# Minibinder design review: Drosophila PLK4

The target is the serine/threonine-protein kinase PLK4 from Drosophila melanogaster.

Target sequence: GPMGQNIPIKRINVPEIGIATELSHGVVQVQFYDGSVVSVIPSMQGGGITYTQPNGTSTHFGKGDDLPFPVRDRVGQIPNIQLKLKTAPLLGS

Starting binder: DESSESLADFFEFVAEIYEYEANNTNASEEDRDEFERIIEKYRGFIEEFAEDGEVFEYDDLSPEEREEFEESFENFQKEMDELLKAAEEADQQ

None of these binders has been made or assayed, so all structures and binding effects are computed predictions.

## 1. Tyr20His

Tyr20His is predicted to destabilize the complex and is dropped. In the binder's first helix, Tyr20 hydrogen-bonds to the backbone of target Gly48 and Lys63 and rests against Ile49, Gly62, Lys63 and Leu67. The mutant cannot be placed reliably; histidine may be too short and polar for this site.

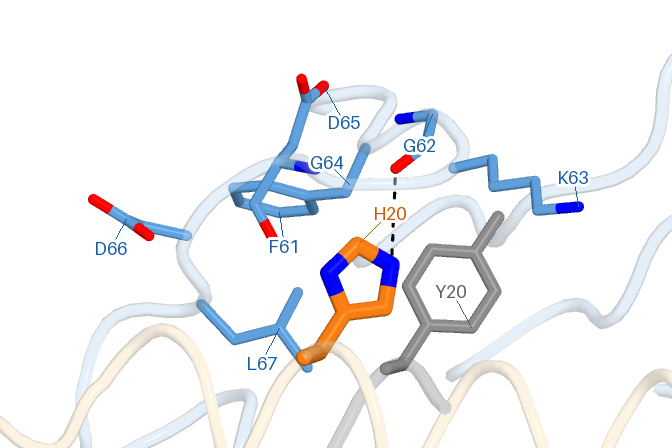
Tyr20His near target Gly62, Lys63 and Leu67, with the old side chain gray, the new one orange and target residues blue. These views use one predicted model apiece and draw its polar contacts as dashes; the text counts only contacts that most of the models share.

## 2. Tyr58Phe

Predicted affinity increases greatly with Tyr58Phe, making this the best design so far. The binder's loop residue shifts from target Lys86 and Thr87 to Leu83 and Lys86, while binder Ile17 loses contact with target Val75. Removing the hydroxyl probably lets the ring settle against the nonpolar leucine.

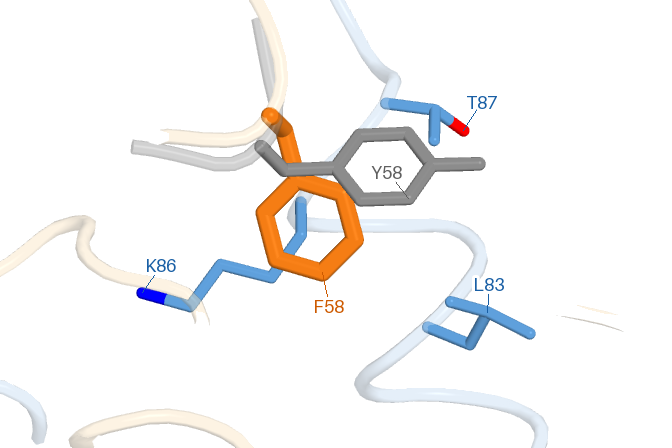
Tyr58Phe with target Leu83, Lys86 and Thr87.

## 3. Glu21Leu

Glu21Leu is predicted to stabilize the complex and is carried forward. The glutamate, in the binder's first helix, only grazes target Arg72, Val75 and Gly76. Leucine packs against Arg72 and Val75, and its backbone hydrogen-bonds to Arg72, suggesting that this patch suits a nonpolar side chain. Binder Glu16 also gains a salt bridge with target Lys63.

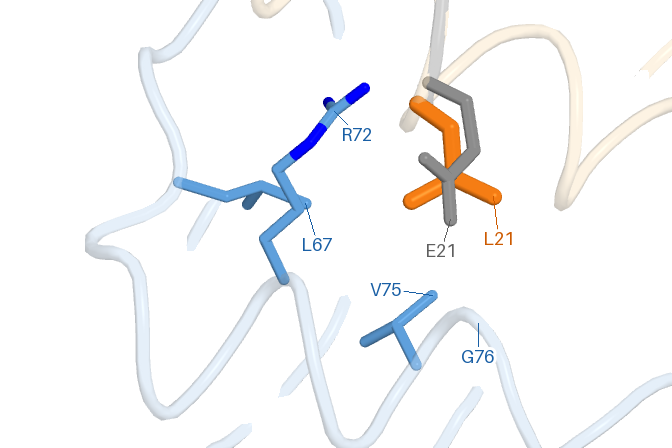
Leucine replacing binder Glu21 beside target Arg72, Val75 and Gly76.

## 4. Leu84Lys

With Leu84Lys, predicted affinity decreases sharply, so leucine stays. Both side chains, on the binder's third helix, merely brush target Arg72, but binder Glu16 loses its salt bridge with target Lys63. The local contacts hardly explain the drop; charge repulsion or disturbed helix packing may contribute.

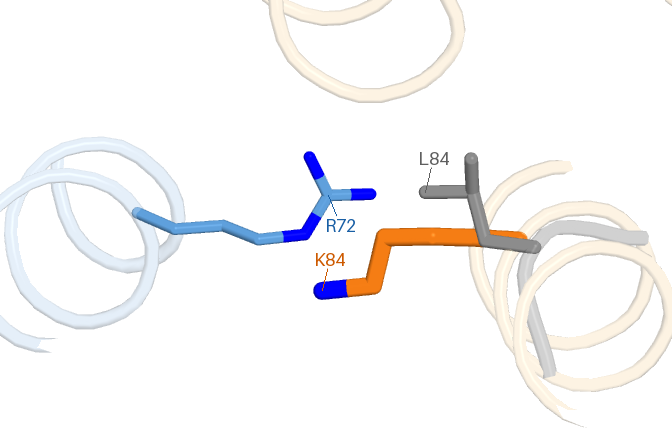
Leu84Lys and target Arg72.

## 5. Glu19Tyr

Glu19Tyr is predicted to destabilize the complex severely and is rejected. Glu19, in the binder's first helix, forms a salt bridge with target Lys63, which neutral tyrosine cannot do. No dependable binding mode emerges, suggesting that the charge pair helps position the helix.

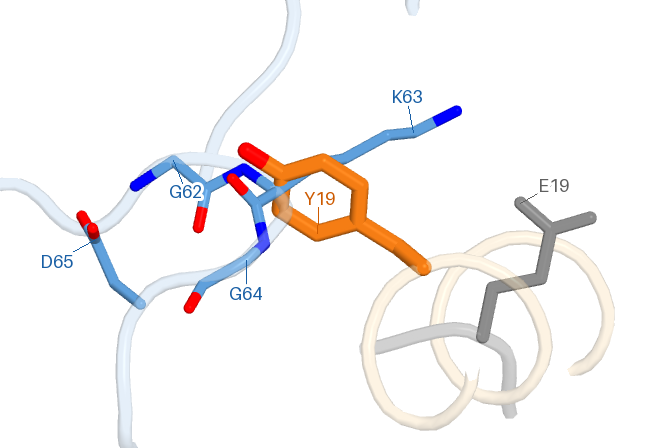
Glu19Tyr, overlaid on the earlier design's pose, near target Lys63 and Gly64.

## 6. Asn23Leu

Asn23Leu increases predicted affinity and joins the best design so far. In this binder loop, asparagine lies against target Gly64, whereas leucine scarcely reaches it, so the benefit is probably indirect. Binder Thr25 gains backbone hydrogen bonds with target Gly64 and Asp66, and binder Glu19 now packs against target Lys63, although binder Asn24 lets go of target Leu67.

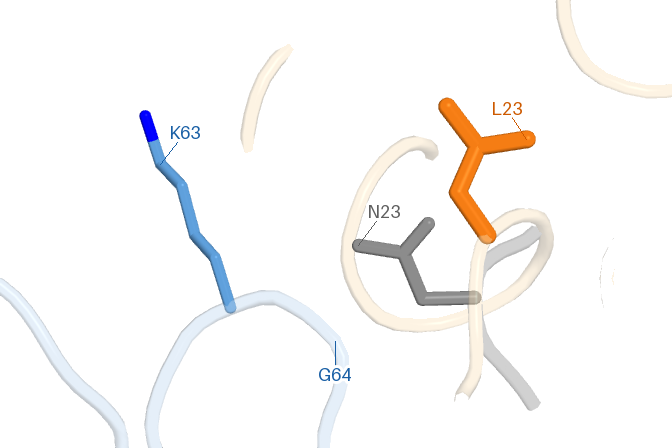
Asn23Leu alongside target Lys63 and Gly64.

## 7. Tyr20Ile

Predicted affinity decreases with Tyr20Ile, and tyrosine is retained. Isoleucine keeps the contact with target Ile49 but loses Gly62, Lys63 and the hydrogen bond to Gly48. Nearby contacts rearrange, and binder Thr25 loses its backbone bond to target Gly64. Hydrophobicity alone seems unable to replace tyrosine's reach and hydroxyl.

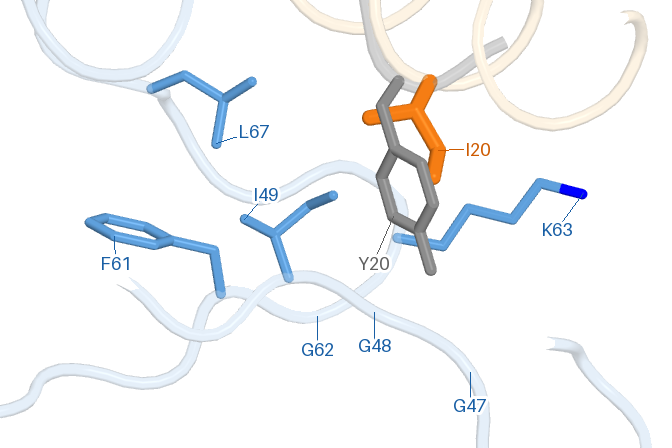
Tyr20Ile among target Gly48, Ile49, Gly62 and Lys63.

## 8. Ile17Val

Ile17Val leaves predicted affinity essentially unchanged and is not adopted. This residue in the binder's first helix trades target Val40 for Ile78 while staying on Pro79. The nonpolar patch appears to accept either branched side chain.

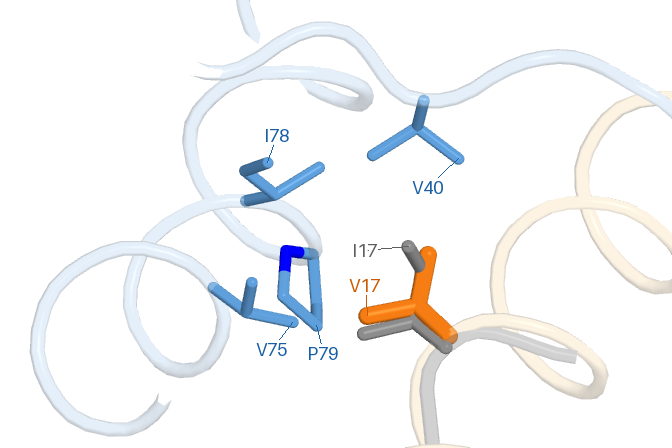
Ile17Val with target Val40, Ile78 and Pro79.

## 9. Glu16Asp

Glu16Asp is predicted to be neutral, so glutamate remains. From the binder's first helix, both acids hydrogen-bond to target Ser43 and form a salt bridge with Lys63. The shorter side chain apparently still delivers its carboxylate to both partners.

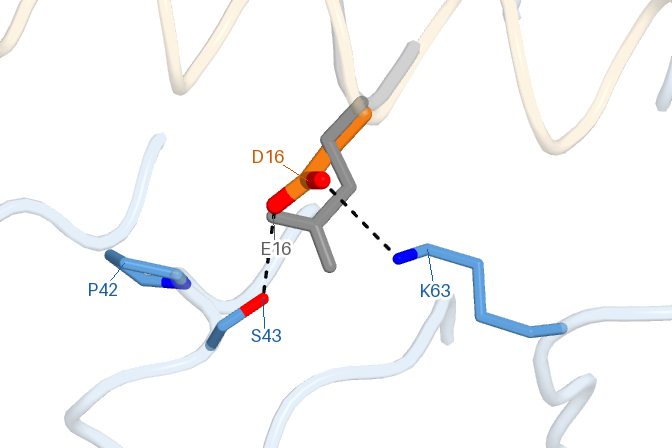
Glu16Asp near target Ser43 and Lys63.

## 10. Ser4Ala

Ser4Ala makes no appreciable difference to predicted affinity and is set aside. This residue in the binder's N-terminal loop hydrogen-bonds to target Lys86 through its backbone, which alanine does equally well.

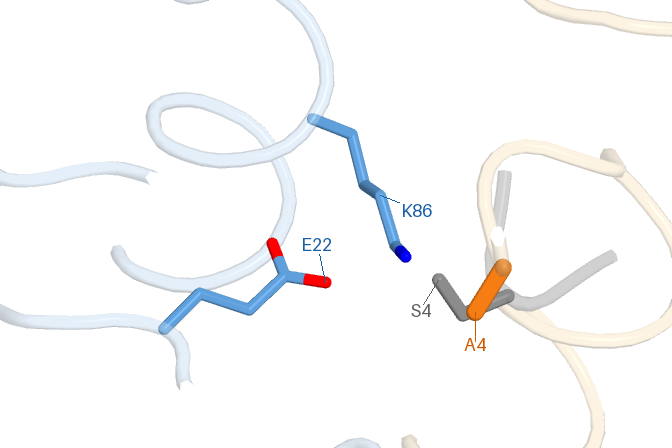
Ser4Ala with target Glu22 and Lys86.

## 11. Asp1Gly

The complex is predicted to be about as stable with Asp1Gly, which is not kept. Neither residue at the binder's N-terminus makes lasting contact with the target, so the charge seems dispensable.

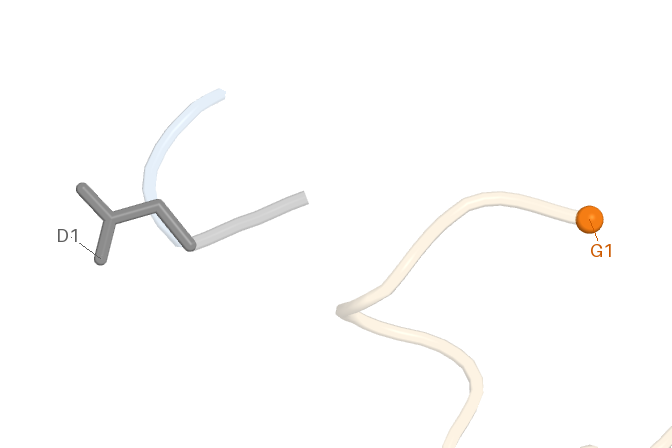
Asp1Gly, with the old binder overlaid on the new pose and no target residue close enough to draw.

## 12. Phe10Trp

Phe10Trp is predicted to destabilize the complex and is discarded. Both rings, on the binder's first helix, contact target Gln82, Leu83 and Lys86. Some packing is gained elsewhere, but binder Glu5 loses its salt bridge with target Lys10, and binder Thr25 its packing against target Asp66. The bulkier ring may nudge the binder out of position.

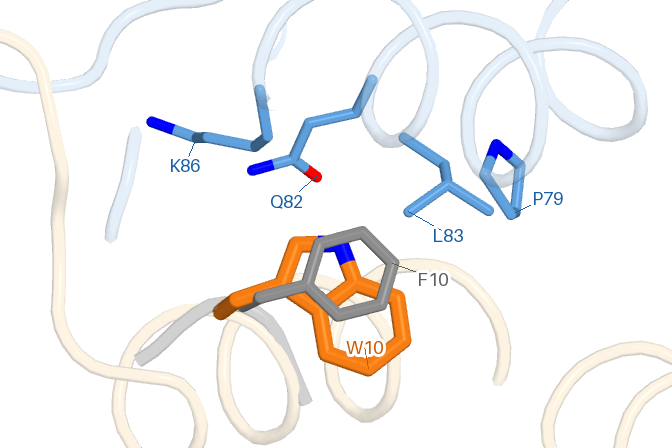
Phe10Trp against target Gln82, Leu83 and Lys86.

## 13. Tyr20Lys

Tyr20Lys causes a large decrease in predicted affinity and is dropped. The mutant has no trustworthy modelled position on the target. Lysine lacks the ring that spans target Gly48, Ile49, Gly62 and Lys63, and its charge may repel Lys63.

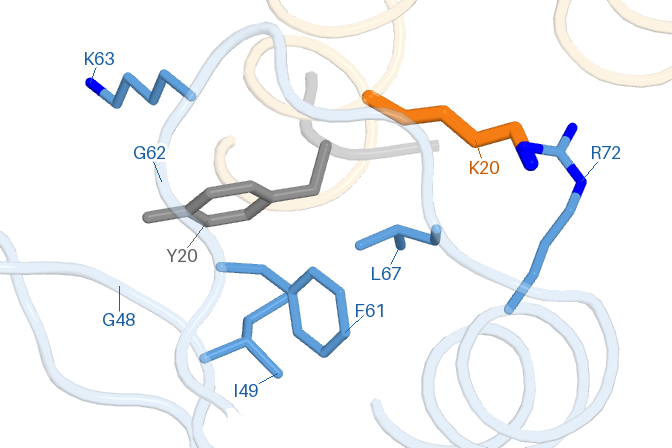
Tyr20Lys, superimposed on the earlier design's pose, near target Gly48, Ile49 and Lys63.

## 14. Glu19Met

Predicted affinity decreases steeply with Glu19Met, so glutamate stays. Binder Glu19 both packs against target Lys63 and pairs with its charge; methionine could supply only the packing. As with tyrosine, the bound arrangement becomes uncertain, pointing to a need for the negative charge.

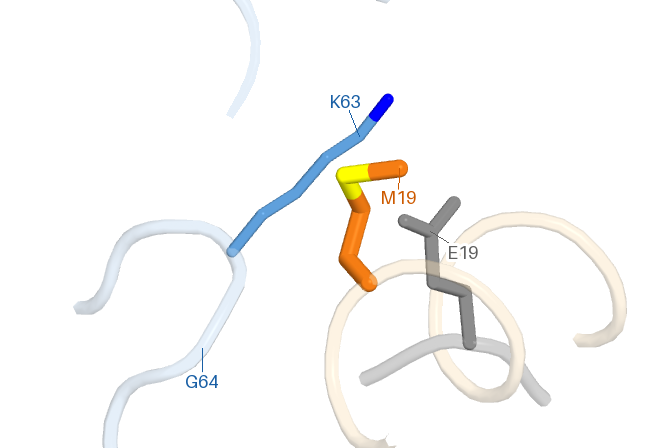
Glu19Met, placed on the earlier design's pose, beside target Lys63 and Gly64.

## 15. Asp1Tyr

Asp1Tyr has little effect on predicted affinity and is not carried forward. Tyrosine reaches target Ile9, where aspartate has no stable partner, but a contact from a presumably mobile terminus seems to add little.

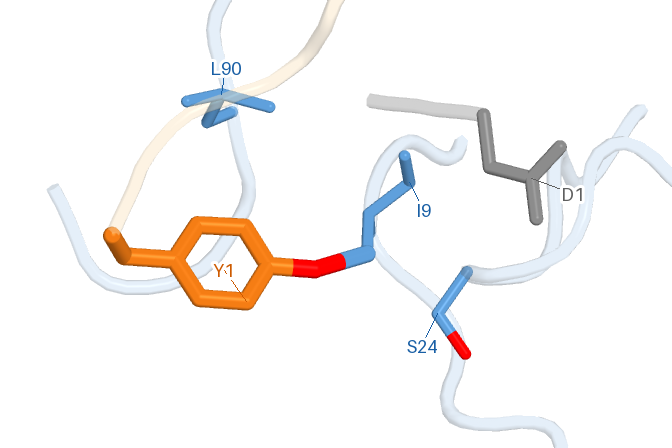
Asp1Tyr, with the old binder overlaid on the new pose, near target Ile9, Ser24 and Leu90.

## 16. Phe58Leu

Phe58Leu is predicted to bind about equally well, and phenylalanine is retained. Leucine contacts target Thr87 instead of Leu83 and Lys86, while binder Glu5 and Leu7 gain contacts with target Lys86, and Glu5 loses its salt bridge with target Lys10. These changes may offset one another, and an aromatic ring appears unnecessary here.

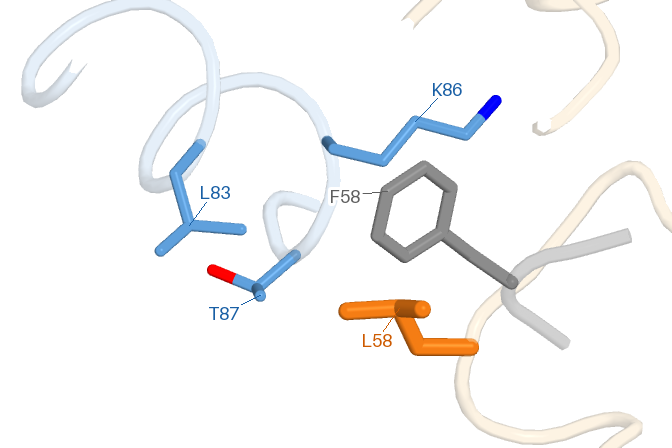
Phe58Leu with target Leu83, Lys86 and Thr87.

## What the predictions favor

The best design overall combines Glu21Leu, Asn23Leu and Tyr58Phe. Its interface is modelled with confidence, and its predicted affinity is far higher than the starting binder's.

Final binder: DESSESLADFFEFVAEIYEYLALNTNASEEDRDEFERIIEKYRGFIEEFAEDGEVFEFDDLSPEEREEFEESFENFQKEMDELLKAAEEADQQ

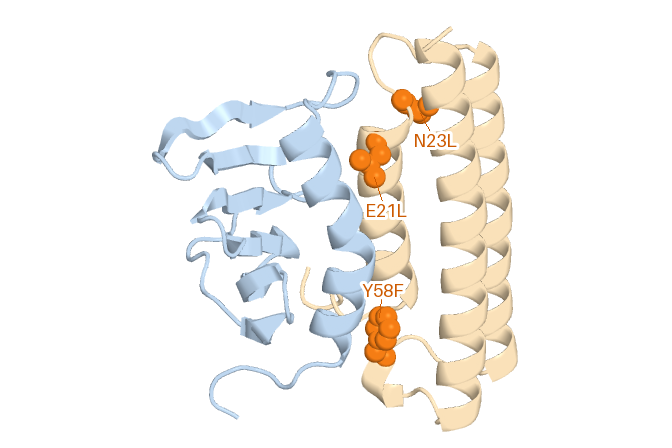
The final complex, with the target pale blue, the binder pale orange and the side chains at positions 21, 23 and 58 as orange spheres.

Along the target's helical surface from Val75 to Lys86, the predictions favor nonpolar binder side chains: phenylalanine at 10, isoleucine or valine at 17, leucine at 21, and phenylalanine or leucine at 58. Binder Phe13 also covers target Val28, Val40, Pro42 and Gln82, though it is never varied.

Around target Lys63, they favor specific polar chemistry from the binder: glutamate at 19, either acid at 16, and tyrosine at 20, whose ring packs beside the lysine while it hydrogen-bonds to target Gly48. Leucine at binder position 23 seems to help through the neighboring loop, while positions 1 and 4 tolerate the mutations tried.

In the binder, the predictions argue against replacing Tyr20, removing the charge at 19, enlarging Phe10 to tryptophan, restoring the hydroxyl at 58, or putting lysine at 84.